A cysteine sits among aspartates and glutamates on one helix of the flagellar export chaperone FliS from Gammaproteobacteria. That acidic stretch, bordered by a more basic helix, is the target site for the nanobody examined here.

Target: MFTDDNPLTAYQHNAGAARIASASPQQLVVILLDHLLDELDCIESHIATRQLNSKGDSISKCLEILHVLDASLDIQNGGALAENLHQLYDFCCRRLLDANLRNQVAPLAEVRRVIIPLKEGWEGTRG

Starting nanobody: ELQLVESGGGLVQAGGSLTVSCAASGFALDISYSHWSRQAPGKERELVATINRRGSITYADTVKGRFTISRDNAKNTLYLQMNSLKPEDTAMYYCARRARTVTGREYWGQGTQVTVSG

This is the structural model for those sequences.
């Protein structure tokens, strides 16, 4: 069981939604990945509508989610798996920063290509 | 099969109001990223309003404060309430949704014409 000082538990407490408050650690990872995908949609919309302030806010939310997931790796797994996941999260962060800098949506698709299969793997579902 | 069917378009005078709707089948709108876009004659299609899975909404600056996007999950229908209409709002209005898949393919309806006179 995670404590309030754990990155996942801190996110859970701050998010405030009832579903999040009762979630297991595995459910919380899925919720975070879903929230990330939701924010990617927001970023794309903000780029398309030239809402630069809102774009920046959504980028920051995505980076926060990725940092929480990355910080949680030592708790869940070690070795090669944890290193591979860290590299995937870092890749996503770099692509998000590029999307933000250039106001381009193509890097968001690259993030989705990482995050969607990862979410499906956590759910135990292979599409 | 996945379908999006727009309706409610028509002729309206400047300053008037009109609501267009989009009935979805083959998927649930409440788990989808959806949007309204429009295309005026001779112009490129432009994004008008979006609503994501969690209900977060974005509007183009040209319609902000005048248009309202909404979703009725029980009817699986997307709406665009358009107030204070201007001749420049004249366009074919399309609803669309993006699948939450690796390809991110967008699915589009056939469109409904909105013509604003005056």
């Amino acid at each position: 069981m995670f404590t309030d000082d754990n990155p996942l538990t801190a996110y859970q407490h701050n998010a405030g939604a009832a579903r999040i408050a009762s979630a297991s650690p595995q459910q919380l990872v899925v919720i975070l990945l879903d929230h990330l995908l939701d924010e990617l949609d927001c970023i794309e919309s903000h780029i398309a509508t030239r809402q630069l302030n809102s774009k920046g806010d959504s980028i920051s939310k995505c980076l926060e989610i990725l940092h929480v997931l990355d910080a949680s790796l030592d708790i869940q797994n070690g070795g090669a798996l944890a290193e591979n996941l860290h590299q995937l999260y870092d890749f996503c962060c770099r692509r998000l920063l590029d999307a933000n800098l250039r106001n381009q949506v193509a890097p968001l698709a690259e993030v989705r290509r990482v995050i969607i299969p990862l979410k499906e793997g956590w759910e135990g579902t292979r599409g | 099969e996945l379908q999006l069917v727009e309706s409610g378009g028509g002729l309206v005078q400047a300053g008037g109001s009109l609501t267009v709707s989009c009935a979805a089948s083959g998927f649930a709108l409440d788990i989808s990223y959806s949007h309204w876009s429009r295309q005026a004659p001779g112009k490129e299609r432009e994004l008008v309003a979006t609503i994501n899975r969690r209900g977060s909404i974005t509007y183009a600056d040209t319609v902000k404060g005048r248009f309202t996007i909404s979703r009725d999950n029980a009817k699986n229908t997307l709406y665009l309430q358009m107030n204070s209409l201007k001749p420049e709002d004249t366009a074919m209005y399309y609803c669309a949704r993006r699948a939450r898949t690796v390809t991110g393919r967008e699915y589009w309806g056939q469109g409904t014409q909105v013509t604003v006179s005056g």

Every structure and binding verdict below comes from computation, not experiment. Mutations are always in the binder, which is numbered sequentially rather than by an antibody scheme.

## Mutant 1: V102P and E106D

Would swapping the starting design for the V102P/E106D mutant improve binding? No, a large setback is predicted. In CDR3, V102 rests against target R113, while binder E106 has no stable partner. The mutant cannot be placed reliably on the target. Proline may distort the loop, but the two effects cannot be separated.

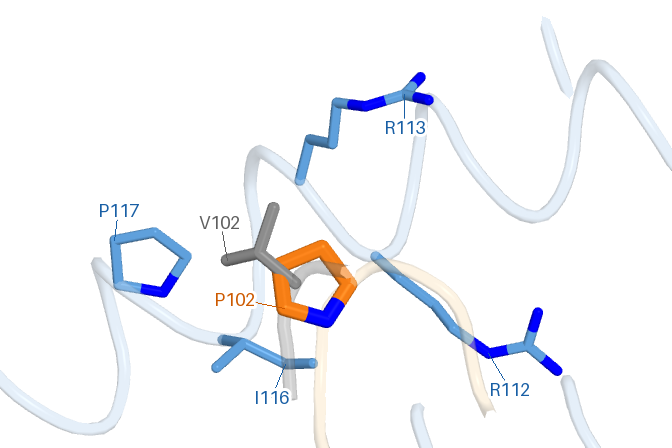
V102P, with the old side chain gray, the new one orange and target R112, R113, I116 and P117 blue. Dashes in these pictures mark polar contacts in a single prediction; some don't hold up in repeat predictions, and the text doesn't count them.

## Mutant 2: L29S and A99P

Up, down or flat: binding after L29S and A99P? Sharply up, by prediction, and both enter the running best. Neither CDR1 position 29 nor CDR3 position 99 holds a steady contact before or after. Elsewhere, binder N52 gains a hydrogen bond to the target's D38 backbone and packing against its D41. Binder R100 trades a salt bridge with target D41 for contact with target I116. The benefit may come indirectly, through loop shape.

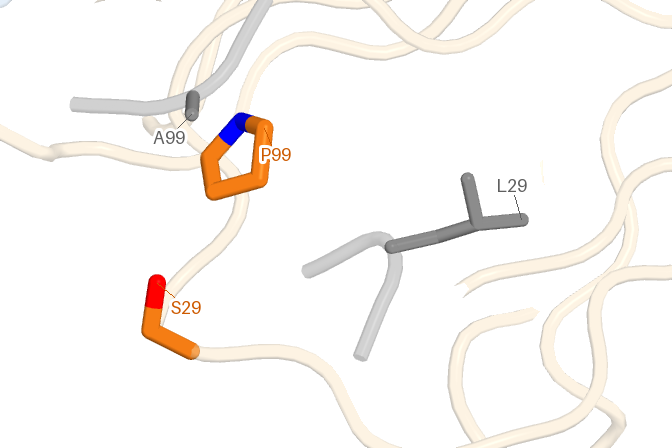
L29S and A99P, with the old binder laid onto the new pose and no target residue near enough to draw.

## Mutant 3: Y33L and R54Y

Would Y33L with R54Y hurt how this binder sticks? Yes, it is predicted to hurt badly. CDR1's Y33 lies against target D41 and hydrogen-bonds to target S45, while CDR2's R54 pairs with target D38. No dependable binding arrangement emerges for the mutant. Losing a positive charge beside this acidic helix is a plausible cause.

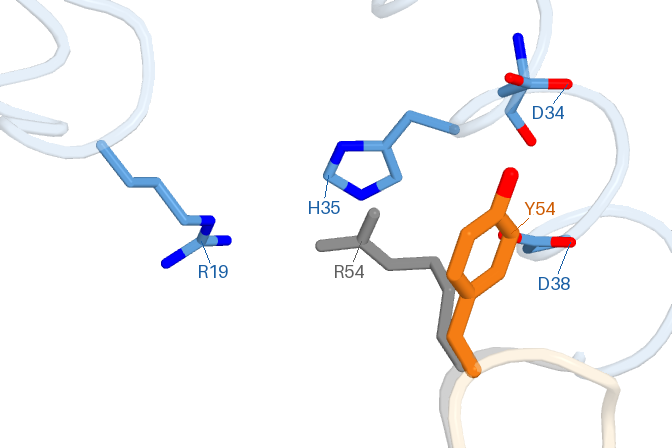
R54Y laid onto the earlier pose, near target R19, D34, H35 and D38.

## Mutant 4: A28V

Would A28V improve on the running best? No, modelled binding falls steeply. Neither side chain at this CDR1 position engages the target steadily. Binder S32 gains a hydrogen bond to target D41, but binder N52 loses its packing there and Y33 its bond to target S45. The bulkier valine may shift the loop.

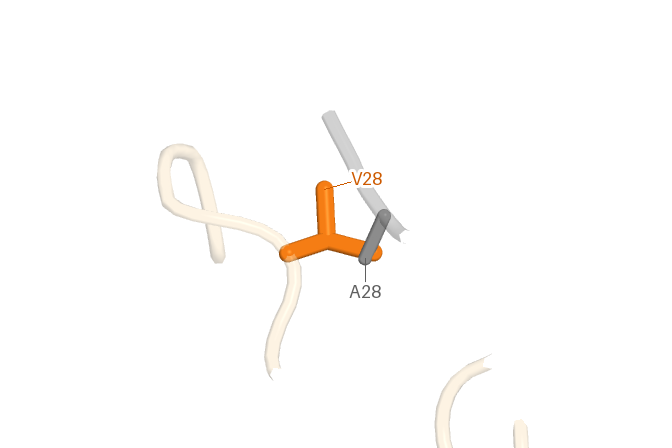
A28V, with no target residue close enough to show.

## Mutant 5: Y59N and R100S

Does binding go up, down or nowhere after Y59N and R100S? Far down, in the prediction. The backbone of CDR2's Y59 hydrogen-bonds to target Q51. CDR3's R100 forms salt bridges with the target's D34 and D38 and leans on its L37 and I116. The mutant finds no convincing fit. Serine lacks arginine's charge and reach, which may explain this, though Y59N could contribute.

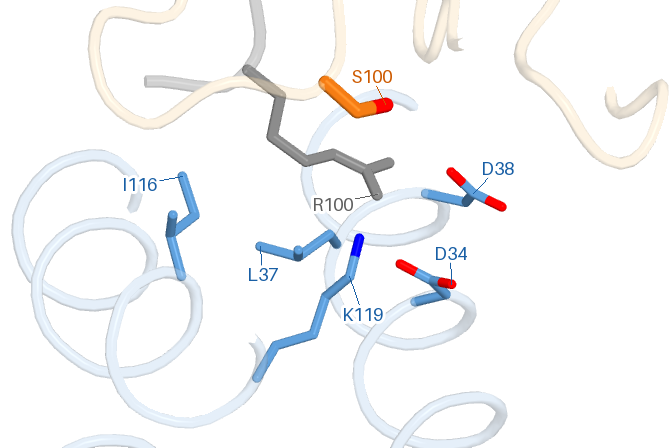
R100S among target D34, L37, D38, I116 and K119.

## Mutant 6: R53H and R98K

Would R53H with R98K weaken the hold? Yes, a heavy loss is expected. CDR2's R53 forms a salt bridge with target D38, as CDR3's R98 does with target D41 and E44. The mutant's placement is uncertain. Histidine is shorter and mostly neutral, and lysine lacks arginine's broad hydrogen-bonding head, so either could be responsible.

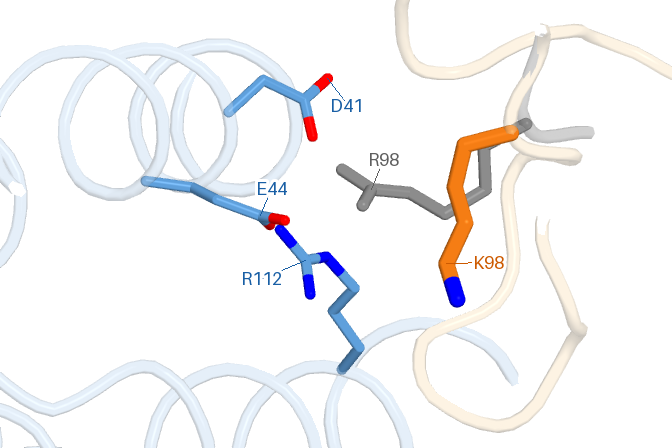
R98K laid onto the earlier pose, beside target D41, E44 and R112.

## Mutant 7: R98D

Would switching to R98D be an improvement? No, it is a major predicted setback. Binder R98 pairs with target D41 and E44, despite the like charge of target R112 nearby. Aspartate leaves no reliable model of the complex, probably because those two acids repel it.

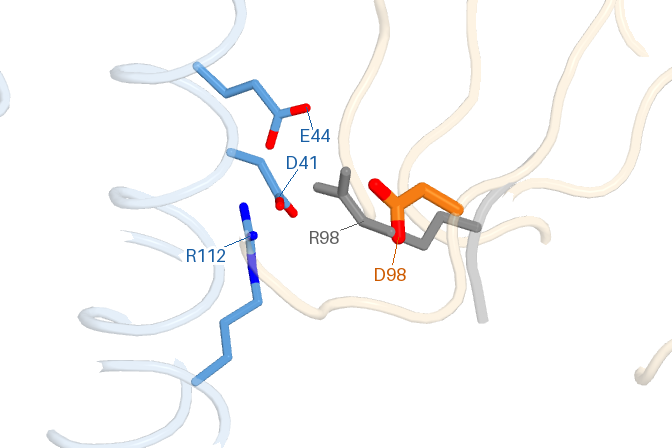
R98D laid onto the earlier pose, beside target D41, E44 and R112.

## Mutant 8: Y33L

Up, down or flat after Y33L alone? Flat, as computed, so the running best stays. Leucine keeps the packing against target D41 and drops the hydrogen bond to target S45, which therefore looks dispensable. This points to R54Y, alone or in combination, as the trouble in mutant 3.

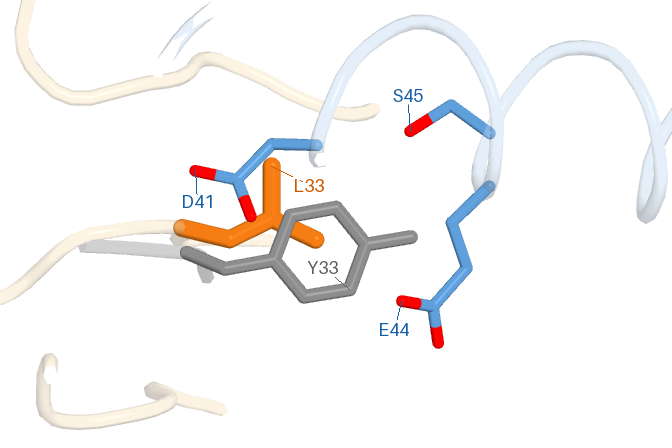
Y33L facing target D41, E44 and S45.

## Mutant 9: S56N

Would S56N hurt binding? No, it is predicted to help, and it joins the running best. In CDR2, serine only grazes target C42, whereas asparagine packs against it. The longer side chain probably fills a small gap beside the cysteine.

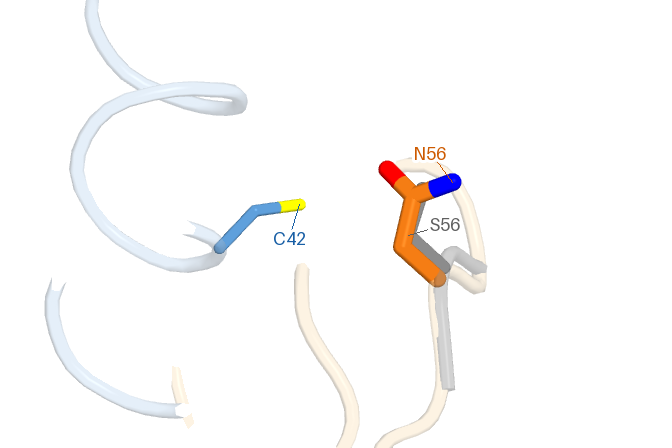
S56N next to target C42.

## Mutant 10: Y33L and G104E

Would the Y33L/G104E mutant beat the running best? No, it is predicted to bind far worse. Binder Y33 contacts target D41 and S45, while CDR3's G104 has no lasting contact. The mutant settles into no trustworthy position. Since leucine is tolerated in mutant 8, losing glycine's flexibility might matter in this pairing, but the contacts give no answer.

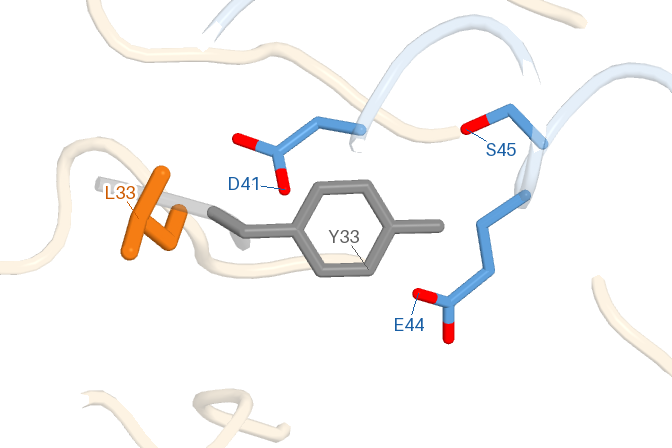
Y33L laid onto the earlier pose, with target D41, E44 and S45.

## Mutant 11: Y33L and T58I

Does binding rise, fall or hold after Y33L and T58I? It is predicted to hold, and neither is kept. Leucine still meets target D41. CDR2's T58 touches target S45, H46 and T49 and hydrogen-bonds to the histidine. Isoleucine gives up that bond and target T49 but reaches target C42. New contacts, from binder S32 to target D41 and binder L47 to target S45, may offset the losses.

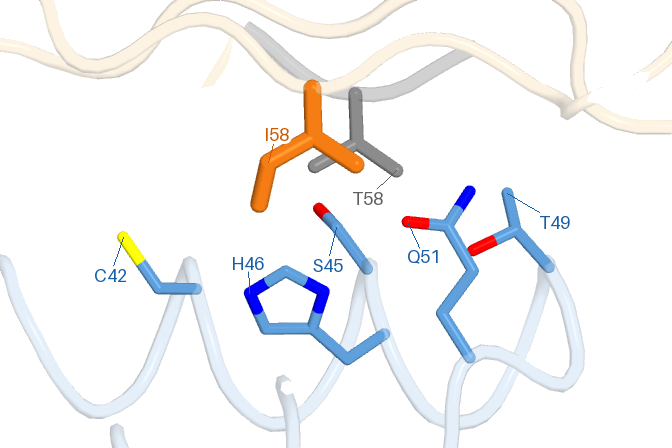
T58I among target C42, S45, H46, T49 and Q51.

## Mutant 12: Y33L and T101S

Would Y33L with T101S loosen the grip? Yes, predicted binding is weaker. Leucine again keeps target D41 without bonding to target S45, and CDR3 position 101 only brushes target I116 either way. Suspicion falls on T101S or the combination, though the contacts do not explain the drop.

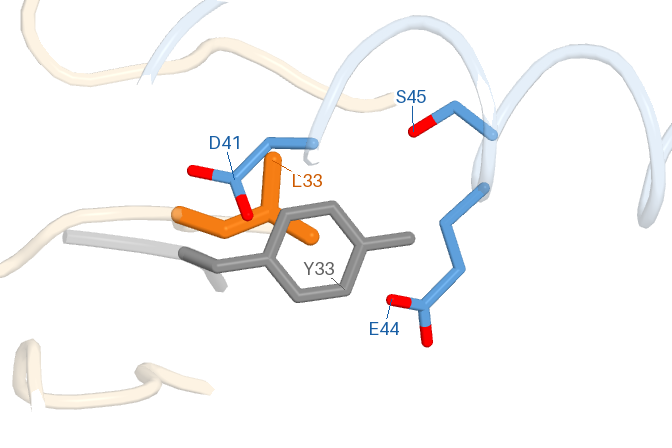
Y33L beside target D41, E44 and S45.

## Mutant 13: T58I and G104E

Would adopting T58I and G104E improve the binder? No, the predicted change is lateral, and the running best stands. Isoleucine again loses the hydrogen bond to target H46. The new glutamate lies against target A109 and R112, forming a salt bridge with the arginine that may compensate. Glycine is evidently not essential here.

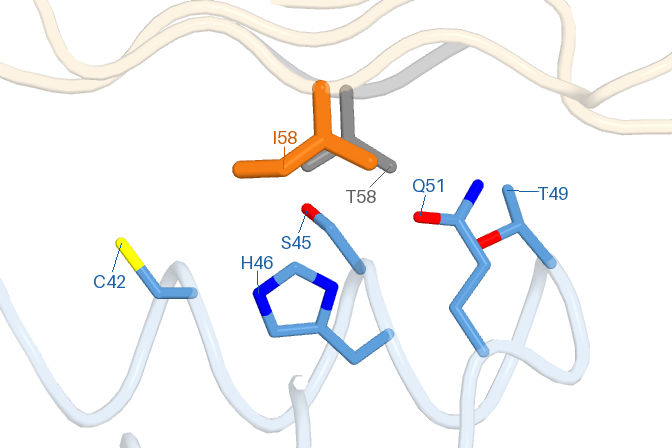
T58I with target C42, S45, H46, T49 and Q51.

## Mutant 14: T58S and Y59P

Up, down or flat with T58S and Y59P? Steeply down, the modelling says, with no credible bound arrangement. Serine lacks a methyl group that may help T58 pack against the target helix. Proline restricts the backbone and removes its amide hydrogen, potentially disrupting the bond from Y59 to target Q51. Neither effect is isolated.

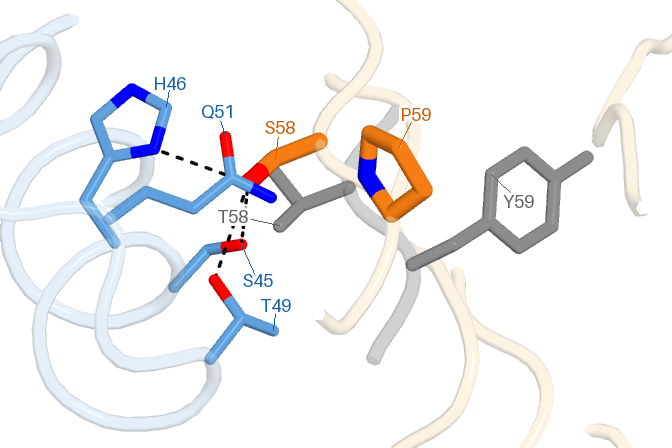
T58S and Y59P near target S45, H46, T49 and Q51.

## Mutant 15: T58I

Would T58I alone hurt binding? Yes, severely, by prediction. Isoleucine gains target C42 but loses target T49 and the hydrogen bond to target H46. Binder S32 also gains a bond to target D41, while Y33 loses its bond to target S45. Threonine's hydroxyl probably matters, with the partner mutations in mutants 11 and 13 apparently masking its loss.

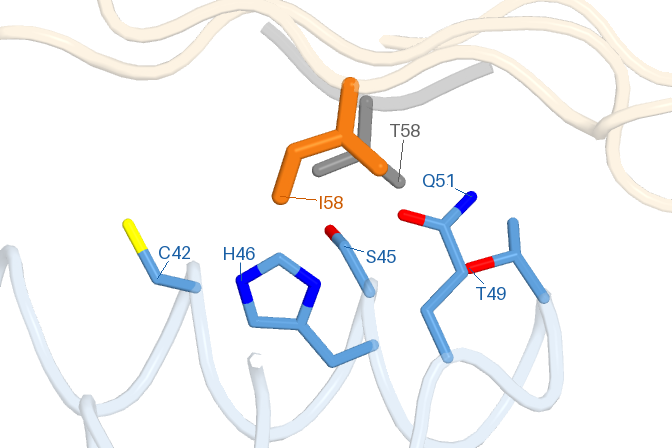
T58I beside target C42, S45, H46, T49 and Q51.

## Mutant 16: S32G and Y33F

Would swapping the running best for the S32G/Y33F mutant improve binding? Yes, an improvement is predicted, and both are kept. Glycine, like serine, only skims target D41. Phenylalanine keeps a ring against that aspartate without bonding to target S45. Binder R100 regains its salt bridge with target D41 and leaves target I116. A subtle repositioning may be behind the gain, but neither mutation can be credited alone.

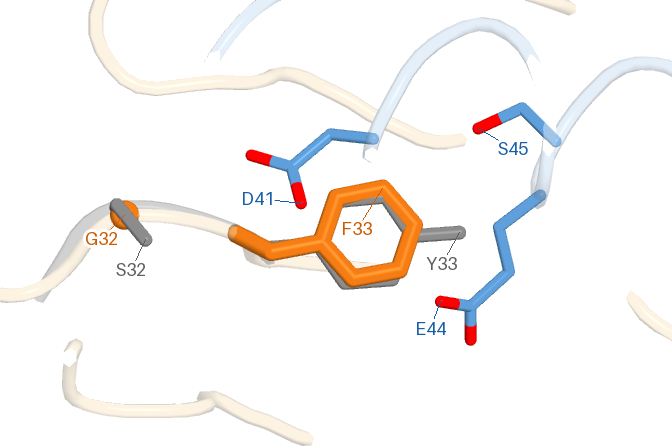
S32G and Y33F facing target D41, E44 and S45.

## What this target wants

The best design overall carries L29S, S32G, Y33F, S56N and A99P, and is predicted to bind far better than the start.

Final nanobody: ELQLVESGGGLVQAGGSLTVSCAASGFASDIGFSHWSRQAPGKERELVATINRRGNITYADTVKGRFTISRDNAKNTLYLQMNSLKPEDTAMYYCARRPRTVTGREYWGQGTQVTVSG

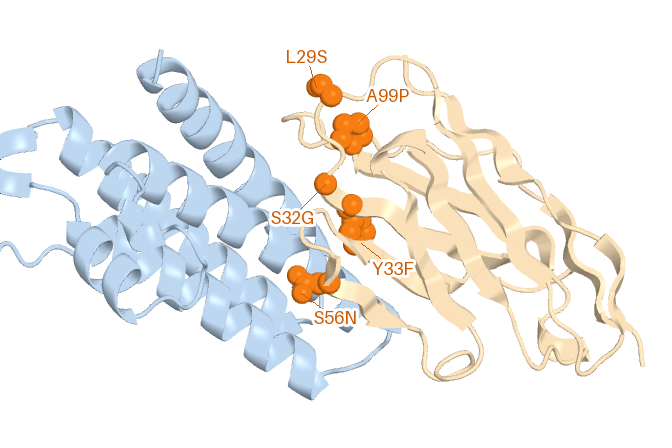
The final complex, with the target pale blue, the binder pale orange and side chains that differ from the start as orange spheres.

The predictions favor arginines at binder positions 53, 54, 98 and 100, facing the target's D34, D38, E39, D41 and E44. Only position 98 is tested alone, but every mutant that replaces one of these fares far worse.

Around those charges, they favor a side chain at binder position 33 that packs against target D41, with no hydroxyl required, asparagine at 56 against target C42, and threonine at 58 bonding to target H46. Residues with little direct contact count too: serine at 29 with proline at 99 is favored as a pair, as is glycine at 32 with phenylalanine at 33.

They argue against an acid at binder position 98, valine at 28 and isoleucine alone at 58. On the weaker evidence of paired mutations, they also discourage proline at the contact positions 59 and 102, and combining Y33L with G104E or T101S.